The target is the RAMA domain of human ankyrin repeat domain-containing protein 31: KKALNYSTAPKKKCIQIKDLILLGRINPGNNILEFKTQETTHKASILLNGKLKVESGQIYKNPVTWLKDLLGGNSYVTWNYAWSKVTYLGKELLRY

The starting design is a minibinder of 63 residues: NLLMVNGLTIRQANAIEDIYNTLDDILDEGKASARQRMYIYMALDALGDIIEARDRRVDELRQ

Co-folded model of the target and the binder:
Amino acid sequence: KKALNYSTAPKKKCIQIKDLILLGRINPGNNILEFKTQETTHKASILLNGKLKVESGQIYKNPVTWLKDLLGGNSYVTWNYAWSKVTYLGKELLRY
Amino acid sequence: NLLMVNGLTIRQANAIEDIYNTLDDILDEGKASARQRMYIYMALDALGDIIEARDRRVDELRQ
Repeated sequence: KKALNYSTAPKKKCIQIKDLILLGRINPGNNILEFKTQETTHKASILLNGKLKVESGQIYKNPVTWLKDLLGGNSYVTWNYAWSKVTYLGKELLRY
Repeated sequence: NLLMVNGLTIRQANAIEDIYNTLDDILDEGKASARQRMYIYMALDALGDIIEARDRRVDELRQ
């Protein structure tokens, strides 16, 4: 019955880090995510529950919320932008 | 906040995204019944479509 087909593989829209952990594609780790700007390289840890924790101790739901806070509350951070700019082990999150 | 032409403002779209994330957190807590999970997944699918459409427009304008 197709009306209840909500357990399908993760979709690109609003995919969460936890989804990739559950699929075995990435793992939690300390300061394992990077986002490079012209001024600095920002890092975040992936927690066991898939949320992100930065050096200040702040917790973010996903890379989108992290970058929105980092770049300013009125920035136009999209899912594709955040997942293409944040890297895990040197490769864009979008490629996992 | 810059206004989104022909649709939700950036503030309204951010609010929709916050709702999406909140519902996803509720699922992660593991307390919802099977019926409640079904309804929440339906909501996430619909909200995700709204967010994706907004993001697609924003990404196009950024180029």

The site is rich in lysine and made largely of loops. The binder's first helix sets Glu17, Asp24, Asp25 and Asp28 against a patch formed by target Lys18, Lys51, Lys61 and Lys68. Its second helix reaches target Lys13 and the stretch from Tyr76 to Trp79. All structures and binding effects here are computed, not measured, and may be mistaken.

The first variant changes asparagine 1 to glutamine, aspartate 24 to histidine, methionine 42 to tryptophan and aspartate 59 to leucine. Our model suggests that this greatly hinders recognition of the target, so the starting design stays. No reliable pose emerges. Binder positions 1 and 42 have no steady contact to lose, so the likelier costs are Asp24's salt bridge to target Lys61 and Asp59's hydrogen bond to target Thr78.

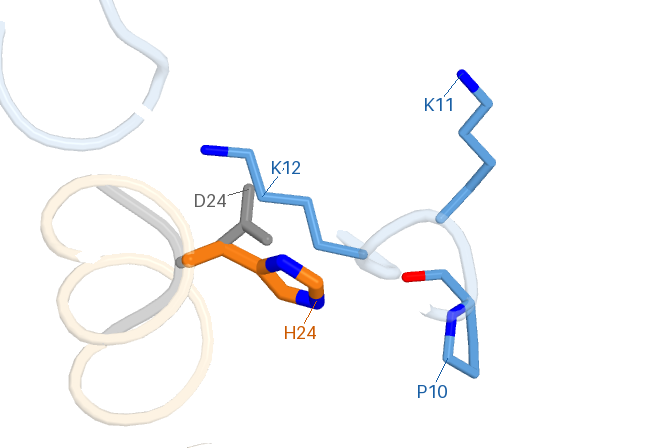
Aspartate 24 (gray) to histidine (orange), with the old binder overlaid on the new pose and target Pro10, Lys11 and Lys12 in blue. These views use one predicted model apiece and draw its polar contacts as dashes; only those that persist from model to model count as bonds in the text.

For the leucine 2 to tyrosine variant, the predicted strength of binding stays about the same, and the mutation is not kept. Leu2, in a binder loop, rests against target Tyr76, whereas the tyrosine finds no steady partner. That loop contact appears to contribute little.

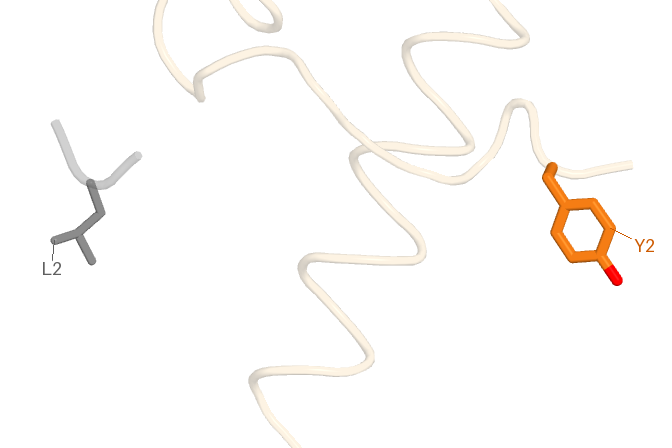
Leucine 2 to tyrosine, with the old binder overlaid on the new pose and no target residue close enough to draw.

Changing asparagine 21 to aspartate, glutamate 52 to methionine and arginine 62 to leucine is expected to leave the binder far less able to bind, and the variant is dropped. In the starting design, Asn21 hydrogen bonds to target Asn62, Glu52 lies against target Lys13, and Arg62 hydrogen bonds to the backbone of target Tyr76. The variant cannot be placed reliably, and the three effects cannot be separated.

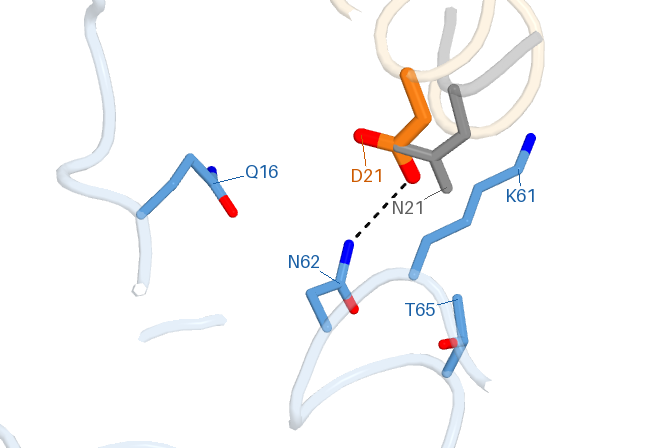
Asparagine 21 to aspartate, with target Gln16, Lys61, Asn62 and Thr65.

All told, the threonine 9 to serine variant is predicted to bind slightly more strongly, and it becomes the best design so far. Neither side chain makes steady contact from this binder loop, and Arg62 loses its packing against target Tyr81. The contacts do not explain the gain.

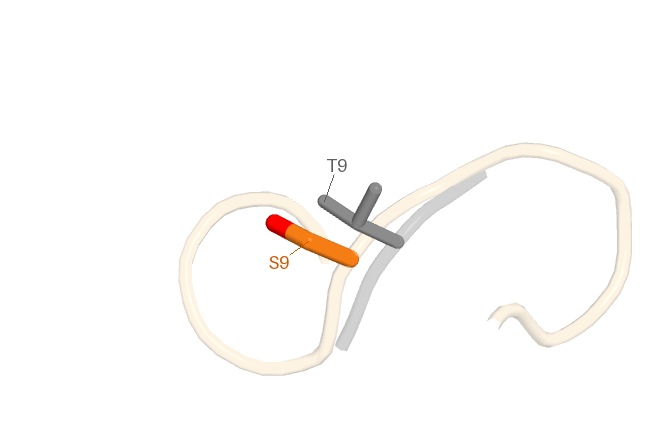
Threonine 9 to serine, with no target residue close enough to draw.

With isoleucine 10 to alanine, asparagine 21 to aspartate, aspartate 28 to glutamate and aspartate 45 to methionine, modelled binding is essentially unaffected, and nothing is kept. In a shifted pose, Ala10 only grazes target Asn74 and Tyr76, and Glu28 lacks the old salt bridge to target Lys18. Asp21 pairs with target Lys12 and Lys61, while Met45 trades a salt bridge to target Lys13 for packing against target Tyr6 and Ala9. The gains and losses may cancel.

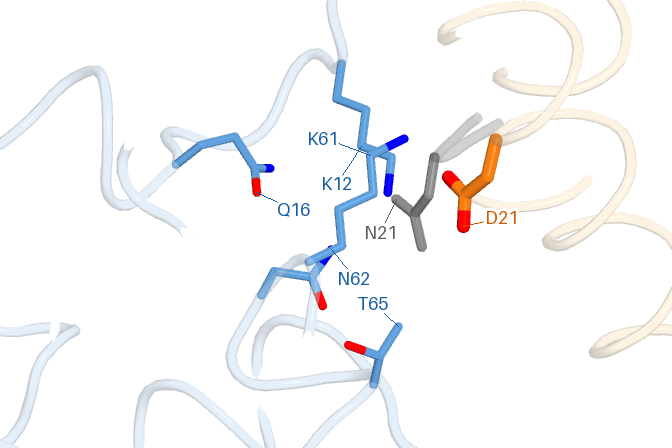
Asparagine 21 to aspartate, with target Lys12, Gln16, Lys61, Asn62 and Thr65.

In silico, asparagine 21 to aspartate alone should lower affinity for the target, so the asparagine stays. This first-helix position still touches target Lys61 but loses its hydrogen bond to target Asn62. The binder shifts, parting its Tyr20 from target Cys14 and its Asp24 from target Lys18. Nearby lysines evidently do not guarantee that another acid will help.

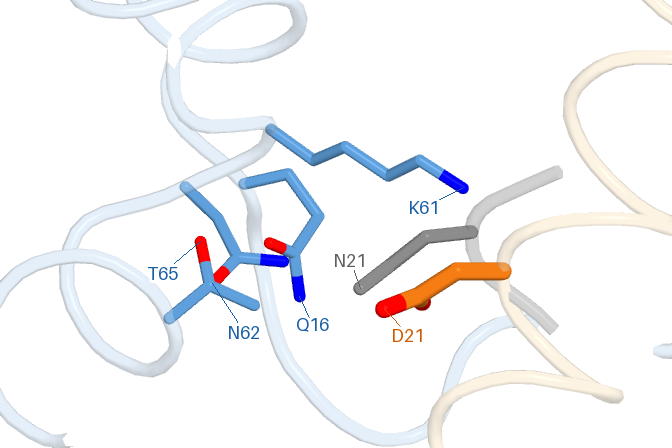
Asparagine 21 to aspartate, beside target Gln16, Lys61, Asn62 and Thr65.

Our model suggests that combining aspartate 45 to glutamate, glutamate 52 to glutamine and arginine 62 to asparagine enhances recognition of the target. All three second-helix mutations are carried forward. Gln52 settles against target Lys13, which Glu52 only brushes. However, position 45 loses its salt bridge to that lysine, and position 62 its hydrogen bond to the backbone of target Tyr76, so the contacts do not readily explain the improvement.

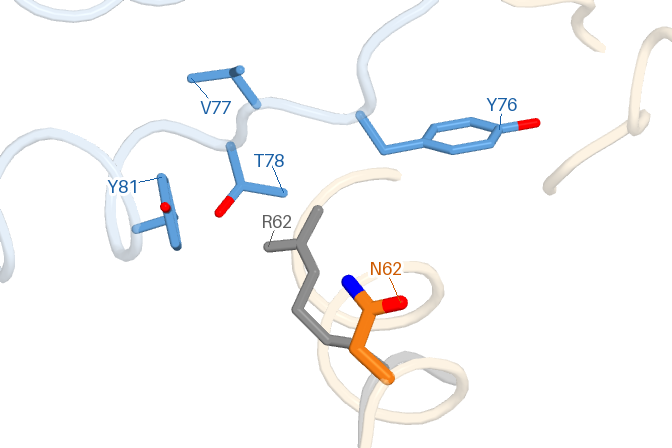
Arginine 62 to asparagine, with target Tyr76, Val77, Thr78 and Tyr81.

For asparagine 21 to aspartate on this new background, the computed strength of binding shrinks sharply, and the mutation is discarded. Here Asn21 hydrogen bonds to target Gln16 and Asn62, whereas the aspartate keeps only the packing against target Lys61. The pose moves, and binder Asp24 loses salt bridges to target Lys12 and Lys18. An amide can donate hydrogen bonds and a carboxylate cannot, which may matter in this particular pose.

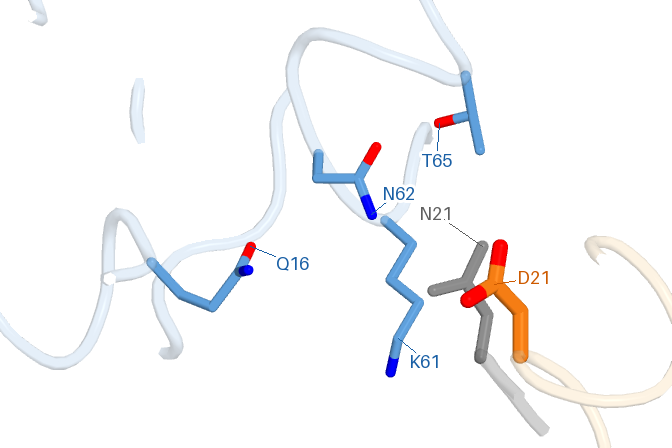
Asparagine 21 to aspartate, near target Gln16, Lys61, Asn62 and Thr65.

The variant with asparagine 21 to aspartate, glycine 48 to leucine and asparagine 62 to arginine is predicted to be less able to bind, and it is set aside. Each new residue finds a partner on the target: Asp21 forms a salt bridge with Lys61, Leu48 lies against Lys12, and Arg62 regains the backbone of Tyr76. Yet the pose shifts, and losing Asn21's hydrogen bonds, along with contacts made by binder Tyr20 and Asp24, may outweigh those additions.

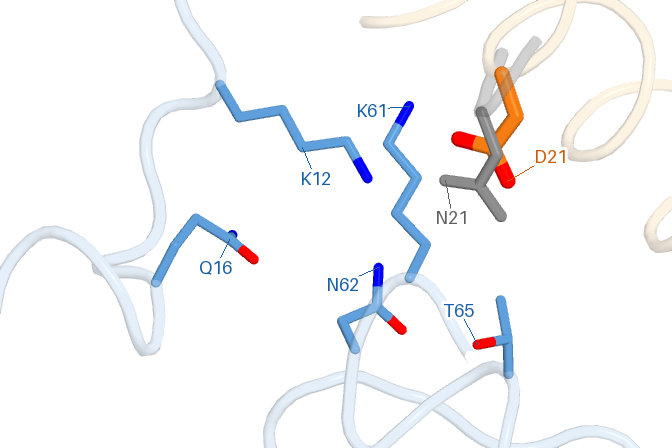
Asparagine 21 to aspartate, among target Lys12, Gln16, Lys61, Asn62 and Thr65.

Taken together, tyrosine 20 to valine, methionine 38 to histidine and glutamine 52 to lysine give much weaker predicted binding and are not kept. No dependable pose is found. Valine probably cannot replace Tyr20's packing and backbone hydrogen bond with target Cys14, and Lys52 puts a positive charge where the glutamine touches target Lys13. Either could contribute, while Met38 has no steady contact at this stage.

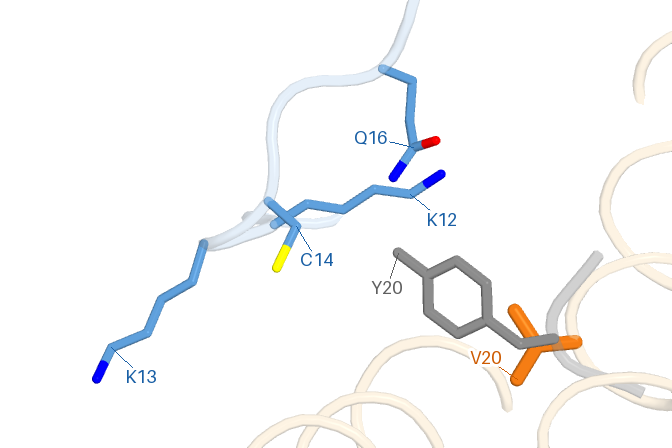
Tyrosine 20 to valine, with target Lys12, Lys13, Cys14 and Gln16.

With glutamate 45 to aspartate, glycine 48 to leucine, arginine 54 to tyrosine and asparagine 62 to arginine, modelled binding improves slightly, making this the best design so far. Leu48 lies against target Lys13, which glycine hardly reaches, and Asp45 grazes target Pro10. Tyr54 keeps its predecessor's packing against target Tyr76, and Arg62 hydrogen bonds to that residue's backbone. The shifted pose also brings binder Ala13, Asn14 and Glu17 onto target Ser75 and Tyr76, while Asn21 loses its hydrogen bonds. Closer engagement of this target loop may supply the small gain.

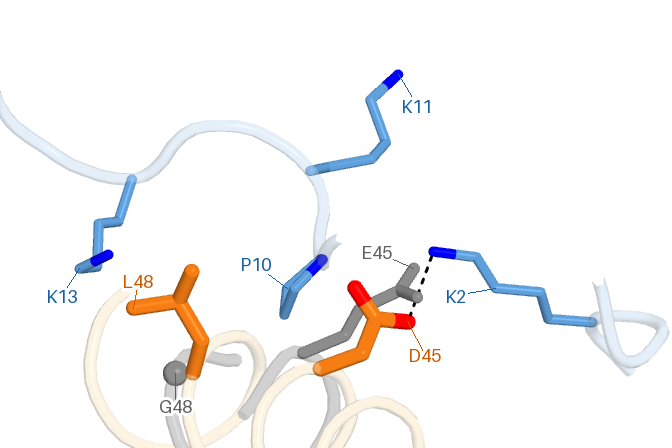
Glycine 48 to leucine and glutamate 45 to aspartate, with target Lys2, Pro10, Lys11 and Lys13.

In silico, combining alanine 13 to phenylalanine, aspartate 24 to glutamate, aspartate 59 to arginine and arginine 62 to leucine should greatly lower affinity, and the variant is dropped. Glu24 preserves the salt bridge to target Lys61, but binder positions 13 and 62 both lose target Tyr76. Arg59 touches target Asn80 in place of the hydrogen bond to target Thr78. The pose moves, perhaps because phenylalanine is too bulky for the space that alanine fills.

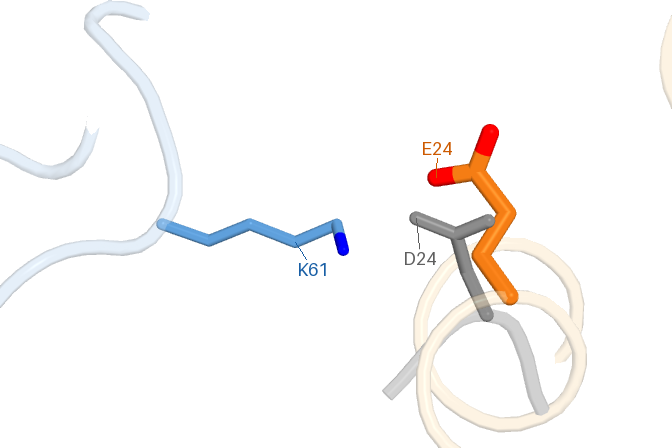
Aspartate 24 to glutamate, with target Lys61.

Our model suggests that glutamate 17 to serine, tyrosine 41 to lysine, aspartate 45 to serine and leucine 61 to alanine together hinder recognition, so none is kept. Glu17 pairs with target Lys68 and hydrogen bonds to target Tyr76, both of which the short serine scarcely reaches. Lys41 loses the ring's packing against target Ala9 and Pro10. These seem the likelier costs, since binder positions 45 and 61 have little or no contact beforehand.

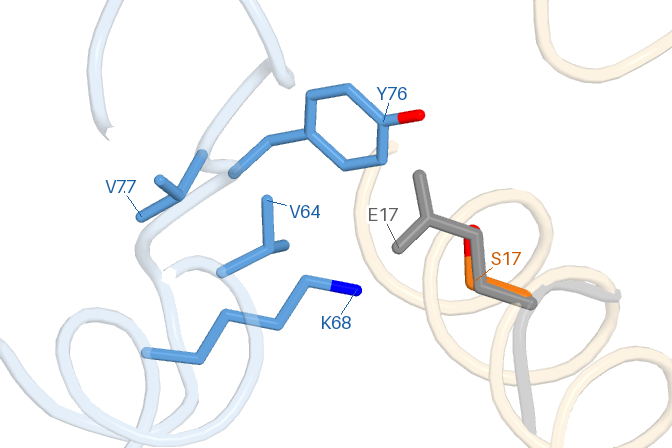
Glutamate 17 to serine, with target Val64, Lys68, Tyr76 and Val77.

For the variant with glutamate 17 to glycine, asparagine 21 to phenylalanine and arginine 62 to glutamate, predicted binding strength falls steeply, and the best design so far stands. Gly17 gives up target Lys68 and Tyr76, and glycine may also loosen the helix. Glu62 cannot donate arginine's hydrogen bond to the target backbone. Phe21 finds target Cys14 and Gln16, but both it and binder Asp24 lose target Lys61.

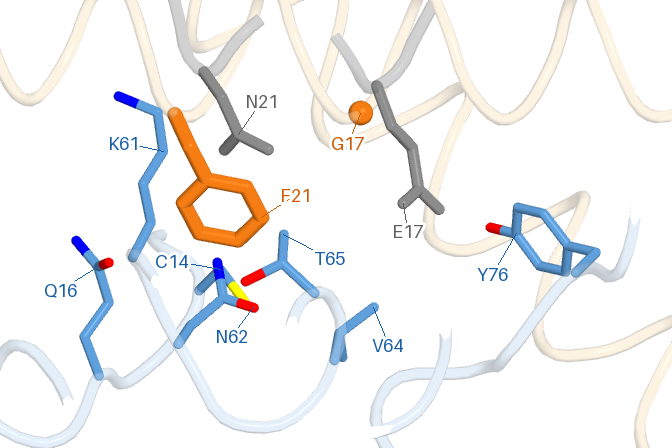
Asparagine 21 to phenylalanine and glutamate 17 to glycine, with target residues including Cys14, Gln16, Lys61 and Tyr76.

Changing asparagine 14 to serine, tyrosine 54 to phenylalanine and arginine 62 to glutamine is expected to leave the binder much less able to bind, and the variant is discarded. There is no trustworthy pose to inspect. Asn14 hydrogen bonds to target Lys68 and the backbone of target Ser75, and Arg62 to the backbone of target Tyr76, so shorter replacements may fall out of reach. Phe54 retains a ring, but the effect of removing its hydroxyl is not isolated.

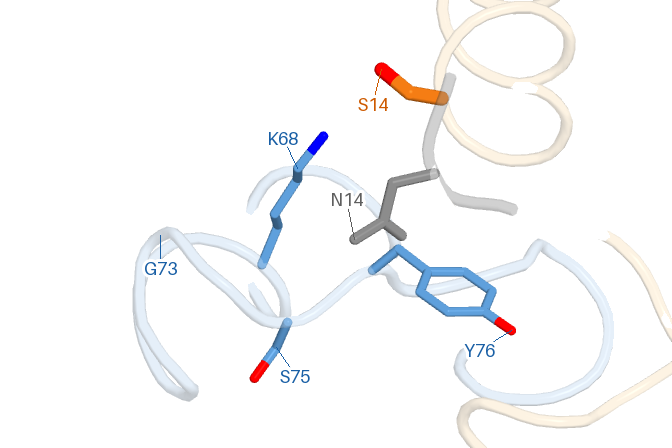
Asparagine 14 to serine, with target Lys68, Gly73, Ser75 and Tyr76.

All told, the variant with aspartate 25 to glutamine, aspartate 45 to glutamate and aspartate 59 to threonine is computed to bind far more weakly and is not kept. Its placement is uncertain. Neutral glutamine cannot reproduce Asp25's salt bridges to target Lys51 and Lys61, and threonine may miss Asp59's hydrogen bond to target Thr78. Glu45 is a weaker suspect, since it appears in an earlier improvement.

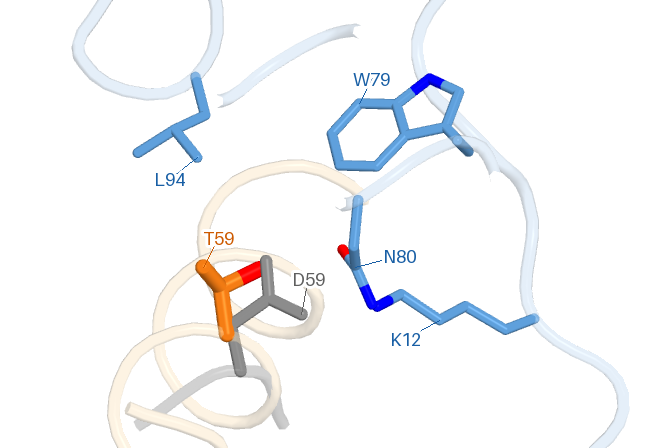
Aspartate 59 to threonine, with the old binder overlaid on the new pose and target Lys12, Trp79, Asn80 and Leu94.

As for tyrosine 20 to glutamine, asparagine 21 to glutamine and aspartate 59 to threonine, predicted binding suffers badly, and these too are dropped. The variant has no reliable pose. The original residues contact target Lys13, Lys61 and Thr78, respectively. Binder positions 20 and 59 recur among the large losses, which suggests that they matter, although neither is changed alone.

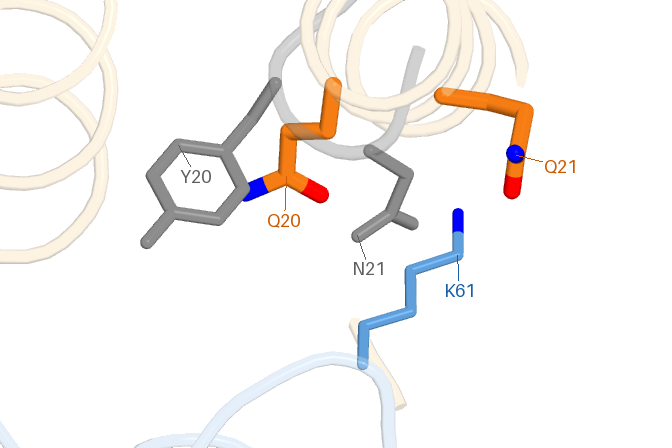
Asparagine 21 to glutamine and tyrosine 20 to glutamine, with the old binder overlaid on the new pose and target Lys61.

In silico, valine 5 to isoleucine, glutamate 17 to glutamine and asparagine 21 to aspartate together should raise affinity, and all three are kept. Ile5 makes no steady contact. Gln17 replaces the salt bridge to target Lys68 with a hydrogen bond, holds on to target Tyr76 and adds a bond to the backbone of target Val77, plausibly because an amide can donate as well as accept. Binder Asp18 now pairs with target Lys68, and binder Asp24 gains target Gln16 and Lys18. Asp21 hydrogen bonds to target Asn62, a contact not seen in its earlier appearances, so its value probably depends on its neighbors and the pose.

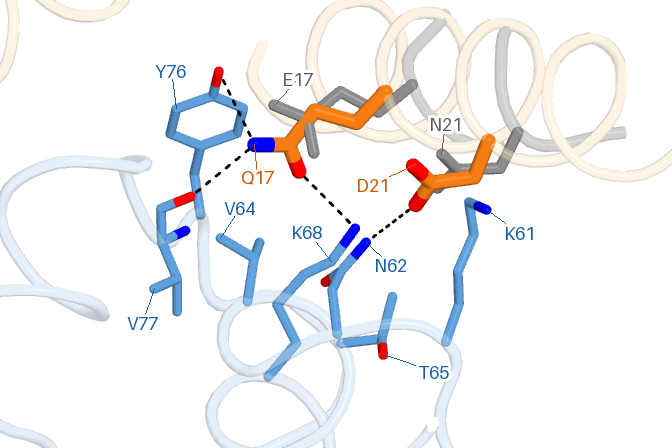
Glutamate 17 to glutamine and asparagine 21 to aspartate, with target residues including Lys61, Asn62, Lys68, Tyr76 and Val77.

This variant is the best overall, with a confidently modelled interface and far better predicted binding than the start: NLLMINGLSIRQANAIQDIYDTLDDILDEGKASARQRMYIYMALDALLDIIQAYDRRVDELRQ

It carries valine 5 to isoleucine, threonine 9 to serine, glutamate 17 to glutamine, asparagine 21 to aspartate, glycine 48 to leucine, glutamate 52 to glutamine and arginine 54 to tyrosine.

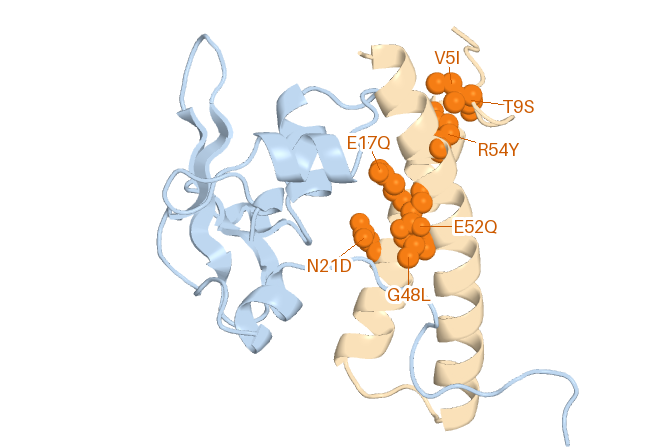
The whole final complex, with the target in pale blue, the binder in pale orange and side chains that differ from the start as orange spheres.

The predictions favor a binder that surrounds target Tyr76 and its loop. That means a small residue at position 13, hydrogen-bonding amides at 14 and 17, packing from Tyr54 and Val58, and aspartates at 55 and 59 reaching target Trp79 and Thr78. Arg62 adds a backbone hydrogen bond, although one improved variant does without it. Facing target Lys18, Lys51, Lys61 and Lys68, the favored design sets aspartates at 18, 24, 25 and 28. Along the target's stretch from Tyr6 to Cys14, it offers packing from Met38, Tyr41 and Leu48, and polar contacts from Asp45 and Asp49.

The predictions disfavor variants that shorten binder residues 14 or 17, put a bulky ring at 13, introduce lysine at 41 or 52, or replace Tyr20, Asp24, Asp25 or Asp59, though these lessons all come from combined mutations. Position 21 is best served by a short polar side chain that keeps a hydrogen bond to target Asn62. Aspartate there lowers predicted binding when introduced alone, and it is favored only in the design that also carries Gln17.